Researcher: The target is a DUF4178 domain-containing protein from Chloroflexota, possibly just one domain of it.

Target sequence: MFRSLFGKRKRRSDPGQAPKDDSIRSAGVDDVVVIPGFSPTFEDAYFIVESKNRLESAFGKAYELIAVDGDRRVSIEWHDGAELLIVVTEHDDALGLSEVGLDERTLSEWDDNKSIENFVEYDGRKYFYRNSYEVLYYKDDVGAGEGFWLWDFGTEDGEHGLSAVKWEGRPFEAYISVTVSPHIVRVYGK

Starting minibinder: MVEIFRSALEGMDLSEEEIEELVAKFEDFLEKTEPTEKNFGEFFFENPEINGLYSLFYRLLKMKMK

The predicted pose of the binder on its target:
């Protein structure tokens, strides 16, 4: 049921944000994504992309880059839309639900009532419920998708996020993320 | 605000007519309601077809208001 949205309708990302042809939208495996001043222990982060994955839901499409800078492995997610939003998550340490003050019953209740007044506190920040829904994950941007259920939380200032994720047959996982301005992100080709 | 809302909608598979209808609803909301985080949330959750866009809309809004 694809309409003509796939032909000329795919828009190129705006030029001029990255050297050459490499805004985050064009980043792929073996490219380097540079985020200035990203780590408190490092000046700049230089993430070498290991994989590029697609996420789809009823509300749109996003891409995830799994990338590495030394011992540090991150998920760099960007949303495929008119305005670019980039979110970075530490990939190596999934938290359990109890570690972030959640449990399965609470998540189920919050999915039912969908109130942004629902929140958890973690490490000195309040993370307010934003929504929860199913996402299809396409490893390497090909093949059959695999579904997971997402509970999306964010801080009032919009700078940090908390995600609870449930894959079939696996325990719930929780992740902390940070929003990164697209204008400071640079991409270099392989 | 209206342009940010429109931008969030453009990532969805919506017709131009559907987008304009939703934009009109959002403009009416802005006329009658204070633009607080709570009130934005309530607007999105009263419109289930787009409620998943709340997080994207809110984060974009915060970025543009800097």
């Amino acid at each position: 049921m694809f309409r003509s949205l796939f032909g000329k309708r795919k828009r190129r990302s705006d030029p001029g944000q990255a050297p050459k042809d490499d805004s985050i939208r064009s980043a792929g495996v073996d490219d380097v994504v540079v985020i200035p001043g990203f780590s408190p222990t490092f000046e700049d982060a230089y993430f070498i992309v290991e994989s590029k994955n697609r996420l789809e839901s009823a509300f749109g499409k996003a891409y995830e880059l799994i990338a590495v800078d030394g011992d540090r492995r991150v998920s760099i997610e960007w949303h495929d839309g008119a305005e670019l939003l980039i979110v970075v998550t530490e990939h190596d340490d999934a938290l359990g639900l109890s570690e972030v003050g959640l449990d399965e019953r609470t998540l189920s209740e919050w999915d039912d009532n969908k109130s942004i007044e629902n929140f958890v506190e973690y490490d000195g920040r309040k993370y307010f419920y934003r929504n929860s829904y199913e996402v299809l994950y396409y490893k390497d941007d090909v093949g059959a998708g695999e579904g997971f259920w997402l509970w999306d939380f964010g801080t009032e200032d919009g700078e940090h996020g908390l995600s609870a994720v449930k894959w079939e047959g696996r325990p719930f996982e929780a992740y902390i993320s940070v929003t990164v301005s697209p204008h400071i992100v640079r991409v270099y080709g392989k | 605000m209206v342009e940010i809302f429109r931008s969030a909608l453009e990532g969805m598979d919506l017709s131009e007519e559907e987008i304009e209808e939703l934009v009109a609803k959002f403009e009416d909301f802005l006329e009658k309601t204070e633009p607080t985080e709570k009130n934005f949330g309530e607007f999105f959750f009263e419109n289930p077809e787009i409620n998943g866009l709340y997080s994207l809309f809110y984060r974009l809004l915060k970025m543009k208001m800097k």

Modeller: All structures and outcomes here are model predictions, so experiments might show different effects on binding.

Researcher: Rate the binder mutant R59K+K64F as positive, negative or null for affinity.

Modeller: Strongly negative, by prediction. In the starting design, the binder's fourth helix places Arg59 against the target's Leu85 and in a salt bridge with its Asp152, while binder Lys64 pairs with target Glu83. The mutant cannot be placed reliably on the target. Lysine has less reach than arginine and phenylalanine has no charge, so both pairings may suffer, but I cannot divide the blame.

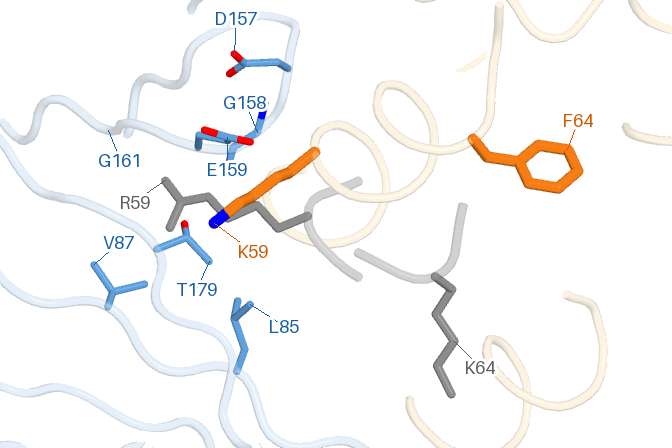
R59K+K64F laid onto the earlier pose near target Leu85, Val87 and Asp157, with old side chains gray, new ones orange and target residues blue. Dashes in these pictures mark polar contacts in a single prediction; the text goes by what most predictions agree on, which may be fewer bonds.

Researcher: Frankly, is E37Q+Y58E bad news for binding?

Modeller: Yes, predicted binding suffers. Binder Glu37, in the third helix, forms a salt bridge with target Arg130 but sits near the like charge of target Glu156. Binder Tyr58, in the fourth, rests against both and hydrogen-bonds to the Glu156 backbone. The mutant has no dependable pose. Trading that ring for an acid beside Glu156 looks unfavorable, though either replacement could be responsible.

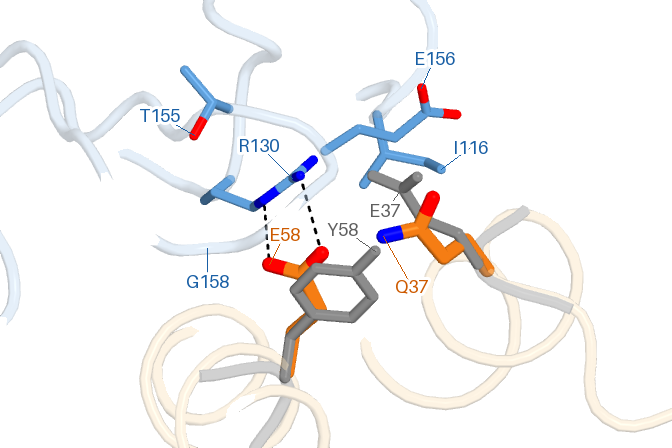
E37Q+Y58E with target Ile116, Arg130 and Glu156.

Researcher: Up, down or flat: binding after Y54Q?

Modeller: Sharply down in the prediction. Tyr54, on the binder's fourth helix, lies against the target's Ile116 and Arg130, and with glutamine there the model finds no convincing arrangement. A broad aromatic ring can cover both a greasy side chain and an arginine, which a smaller, flexible amide probably cannot.

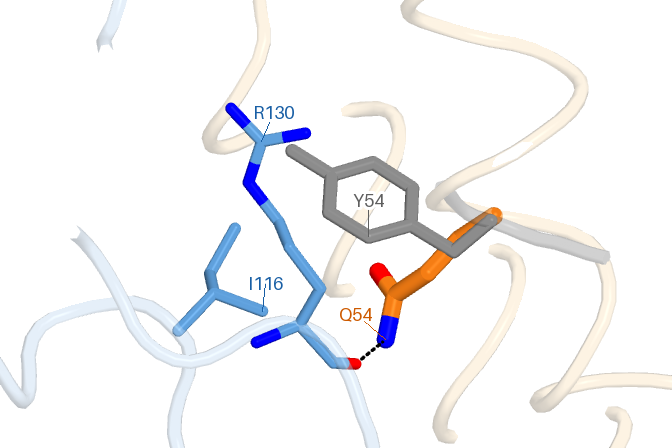
Y54Q with target Ile116 and Arg130.

Researcher: How would you rate P48S for affinity: positive, negative or null?

Modeller: Null, most likely, as the computed result is about the same. Pro48 sits in a binder loop and only grazes the target's Phe59, and serine does likewise. Proline's rigidity seems dispensable here. The starting design remains the running best.

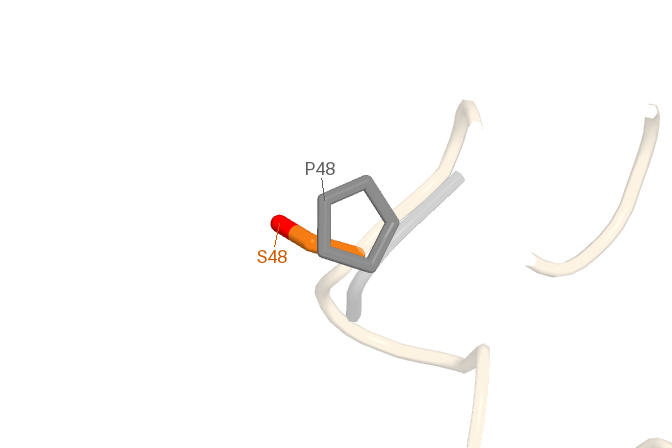
P48S, with no target residue close enough to draw.

Researcher: Is E49L bad news for binding?

Modeller: Yes, binding is expected to weaken. Both glutamate and leucine at this binder loop position merely brush target Phe59, so the added hydrophobic surface finds no real partner. The contacts do not explain the decline.

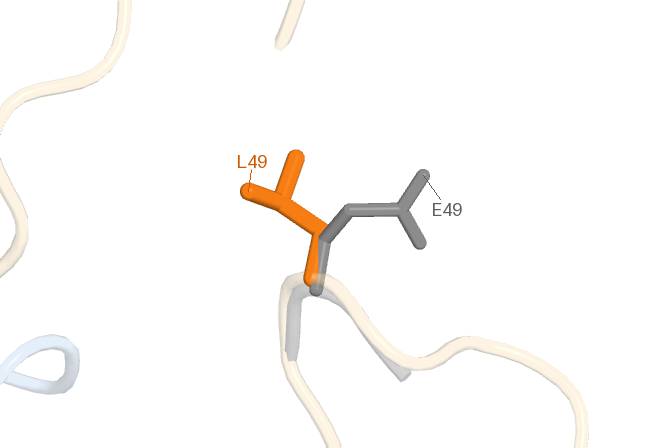
E49L, with no target residue near enough to show.

Researcher: Does binding go up, down or stay flat after S7H+F45V?

Modeller: Far down, as modelled. Ser7, in the binder's first helix, touches target Glu83. Phe45, in its third, nestles against target Lys114, Ile116 and Asn131. The mutant has no trustworthy binding position. Valine may be too small to cover that patch, and histidine may crowd Glu83, but neither is tested alone.

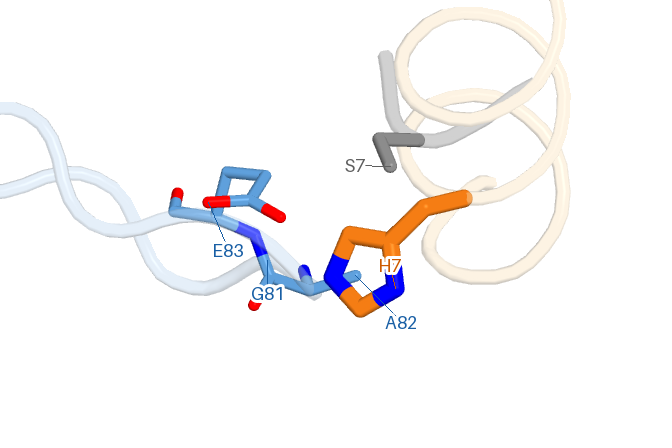
S7H from the double mutant, laid onto the earlier pose beside target Gly81, Ala82 and Glu83.

Researcher: Positive, negative or null for affinity: A8V?

Modeller: Positive, the prediction says. Neither alanine nor valine at this spot in the binder's first helix keeps a steady hold on the target. Elsewhere, binder Met63 gains a contact with target Leu85. The larger side chain might adjust how the helices sit together, but the contacts give no direct explanation. The Val8 design becomes the running best.

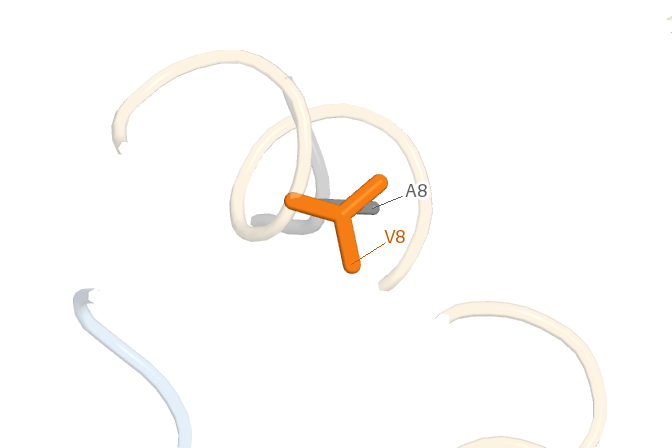
A8V, with no target residue within drawing distance.

Researcher: Does E37R spell trouble for binding?

Modeller: No, it is good news: predicted binding rises. The binder gives up Glu37's salt bridge to target Arg130, but also its repulsion from target Glu156. Arg37 forms salt bridges with the target's Glu117 and Glu156, hydrogen-bonds to the Ile116 backbone and lies along Phe128. A long, positive side chain seems well suited to an aromatic ring flanked by acids.

There are trade-offs. Binder Lys38 loses its pairing with target Glu117, and binder Arg59 leaves target Asp152 for the like-charged Arg130, to which binder Ser55 now hydrogen-bonds. Arg37 joins Val8 in the running best.

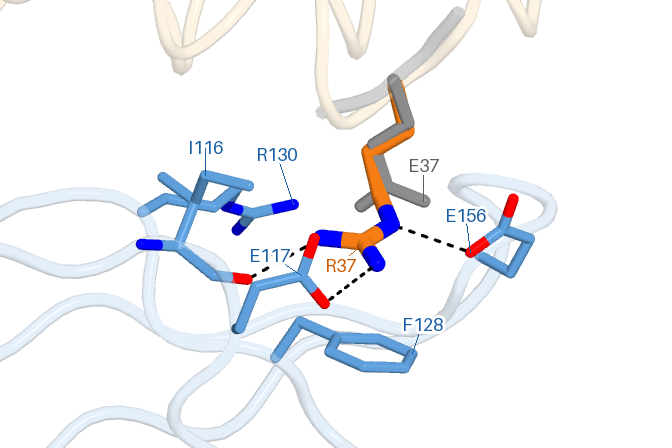
E37R with target Ile116, Glu117, Phe128, Arg130 and Glu156.

Researcher: Up, down or flat after R37V?

Modeller: Down, and by a large predicted margin. Valine only skims the target's Ile116, Arg130 and Glu156, losing arginine's salt bridges, backbone hydrogen bond and contact with Phe128. Binder Arg59 recovers its bridge to target Asp152, evidently without making up the difference. I infer that a short, branched side chain lacks the reach this position needs.

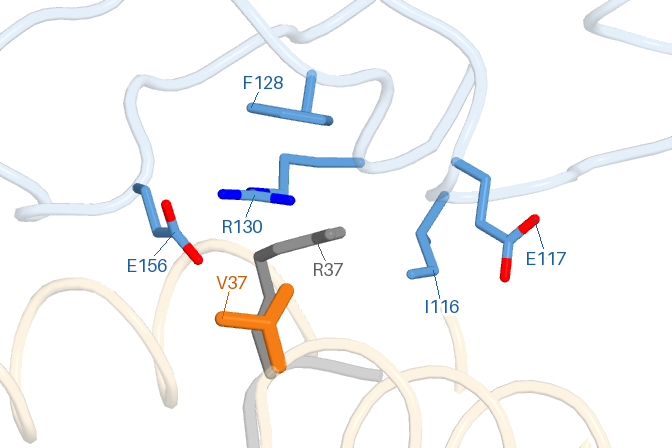
R37V with target Ile116, Glu117, Phe128, Arg130 and Glu156.

Researcher: Rate R37M+S55N for affinity: positive, negative or null.

Modeller: Positive, most likely, going by the model. Binder Met37 keeps contact with target Phe128 and Glu156 without arginine's polar bonds. In the fourth helix, Ser55 hydrogen-bonds to target Arg130 and Asp152, whereas Asn55 keeps the bond to Arg130 and sits against both.

Nearby, binder Lys38 regains target Glu117, binder Glu42 meets target Ile116 as Tyr54 leaves it, and binder Arg59 moves off target Arg130. Methionine's length may supply the useful packing while freeing Glu117 for Lys38, but neither replacement can take the credit alone. Both enter the running best.

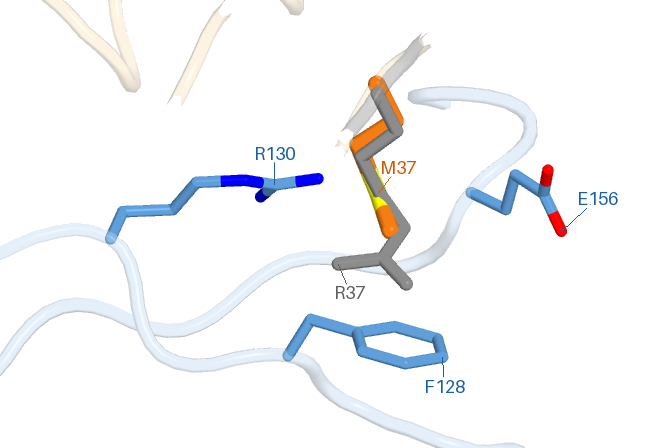
R37M from the double mutant, with the old binder laid onto the new pose near target Phe128, Arg130 and Glu156.

Researcher: Frankly, is M37E bad news?

Modeller: Yes, computed binding suffers. Restoring the binder's original glutamate brings back the salt bridge with target Arg130, but also the repulsion from Glu156, and the contact with Phe128 disappears. Together with the arginine and valine results, this suggests that reaching Phe128 without bringing a negative charge matters more than pairing with Arg130. Met37 stays.

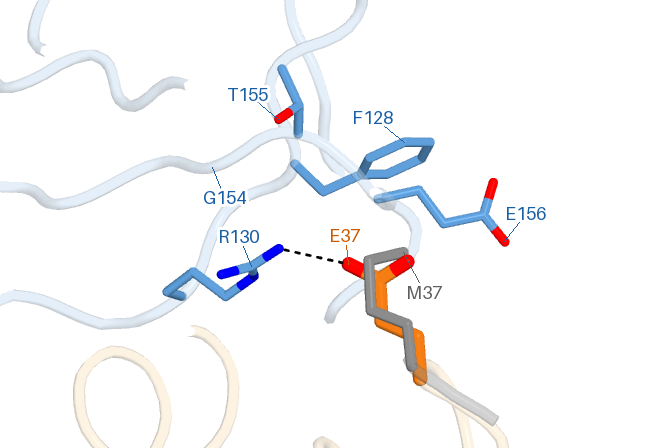
M37E with target Phe128, Arg130 and Glu156.

Researcher: And binding after G52T: up, down or flat?

Modeller: Down, in the prediction. Gly52, in the binder's fourth helix, sits lightly by the target's Phe59, Asn131 and Tyr133. Threonine adds contact with target Ala58 and Tyr133 and a hydrogen bond to the Ala58 backbone. However, binder Met12 loses target Phe59, binder Phe45 loses target Ser115, and binder Glu42 shifts from target Ile116 toward the like-charged Glu117. A side chain here may nudge the binder out of its preferred seat.

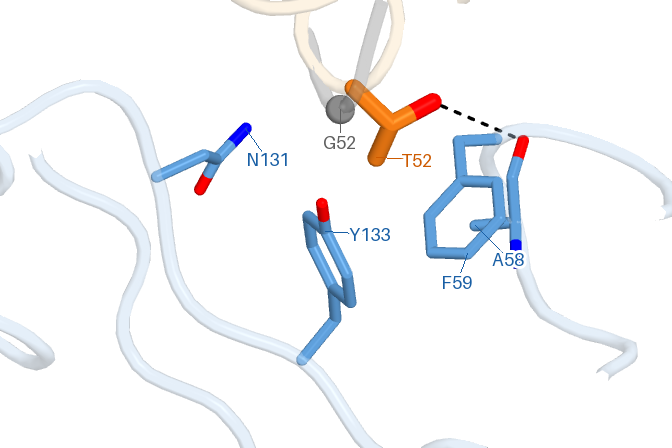
G52T with target Ala58, Phe59, Asn131 and Tyr133.

Researcher: Would you call K62G positive, negative or null for affinity?

Modeller: Negative is the expectation. Lys62, late in the binder's fourth helix, lies along the target's Asp157 and Gly158 in an acidic loop. Glycine hardly reaches Asp157, and a new hydrogen bond from binder Arg59 to the target Gly158 backbone does not compensate. The lost coverage may be the cause, along with glycine's tendency to loosen helices.

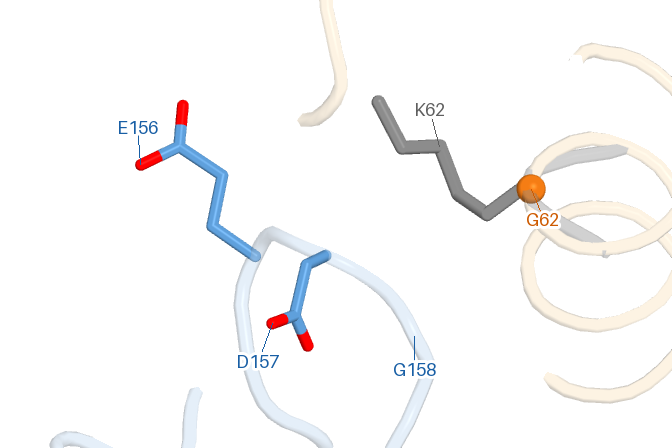
K62G with target Glu156, Asp157 and Gly158.

Researcher: Is Y58F bad news for binding?

Modeller: Yes, modelled binding falls. The binder's ring still touches target Glu156 and now meets Arg130 too, but without the hydroxyl it cannot hydrogen-bond to the Glu156 backbone. Binder Phe45 also loses target Ser115 and Tyr129. That hydroxyl probably helps anchor the ring, which fits the earlier decline with E37Q+Y58E, though that pair cannot confirm it.

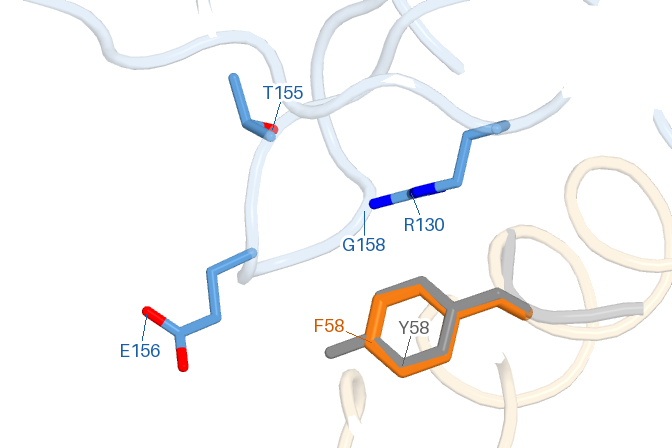
Y58F with target Arg130, Thr155, Glu156 and Gly158.

Researcher: Up, down or flat: binding after G52K?

Modeller: Steeply down, by prediction. Lysine presses against the target's Phe59 and Tyr133, which glycine only approaches, while binder Lys38 and Glu42 lose target Ile116 and binder Phe45 loses target Ser115. As with threonine, local gains come with losses elsewhere. The larger, charged residue fares worse, suggesting that this spot has little room to spare.

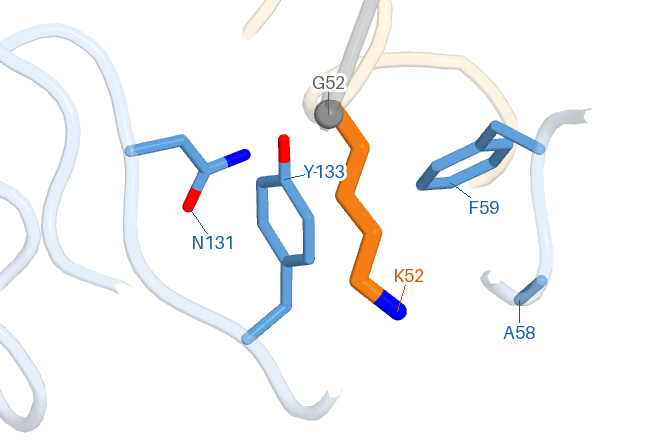
G52K with target Ala58, Phe59, Asn131 and Tyr133.

Researcher: Which design is best overall?

Modeller: The one carrying A8V+E37M+S55N relative to the start. It is predicted to bind far better than the starting design, with a confidently modelled interface.

Final minibinder: MVEIFRSVLEGMDLSEEEIEELVAKFEDFLEKTEPTMKNFGEFFFENPEINGLYNLFYRLLKMKMK

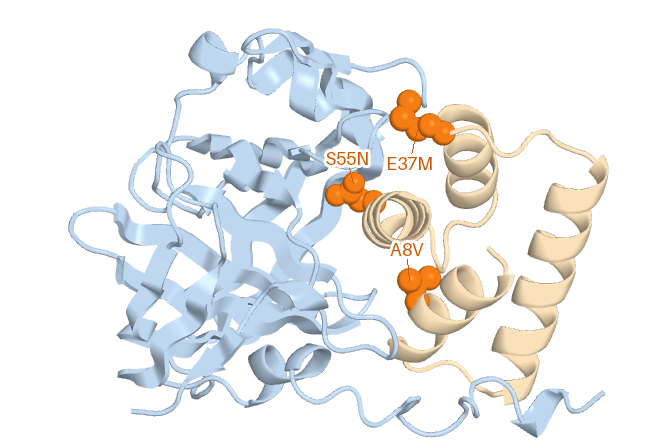
The whole final complex, with the target pale blue, the binder pale orange and side chains that differ from the start shown as orange spheres.

Researcher: What does this target want from a binder?

Modeller: The predictions favor an interface carried by the binder's third and fourth helices. At binder position 37 they favor a long side chain, methionine or arginine, that reaches target Phe128 and Glu156. They favor an aromatic Tyr54 against target Arg130, Tyr58 with its hydroxyl bonded to the target Glu156 backbone, Lys62 along the acidic loop and a tiny Gly52. Val8 helps, apparently indirectly.

Other features have less direct support. Binder Asn55 hydrogen-bonds to target Arg130, Phe45 covers the patch around target Ile116 and Asn131, Arg59 lies against target Leu85, and Lys64 pairs with target Glu83, but each is changed only alongside another replacement. Binder Asn51 bonds to target Asn131, Lys38 pairs with target Glu117, and Leu56 and Leu60 cover target Leu85, all untested.

The predictions disfavor glutamate or valine at binder position 37, glutamine at 54, leucine at 49, added bulk at 52, and removing the hydroxyl at 58 or the side chain at 62. A new contact is expected to help only if the rest of the interface keeps a good fit.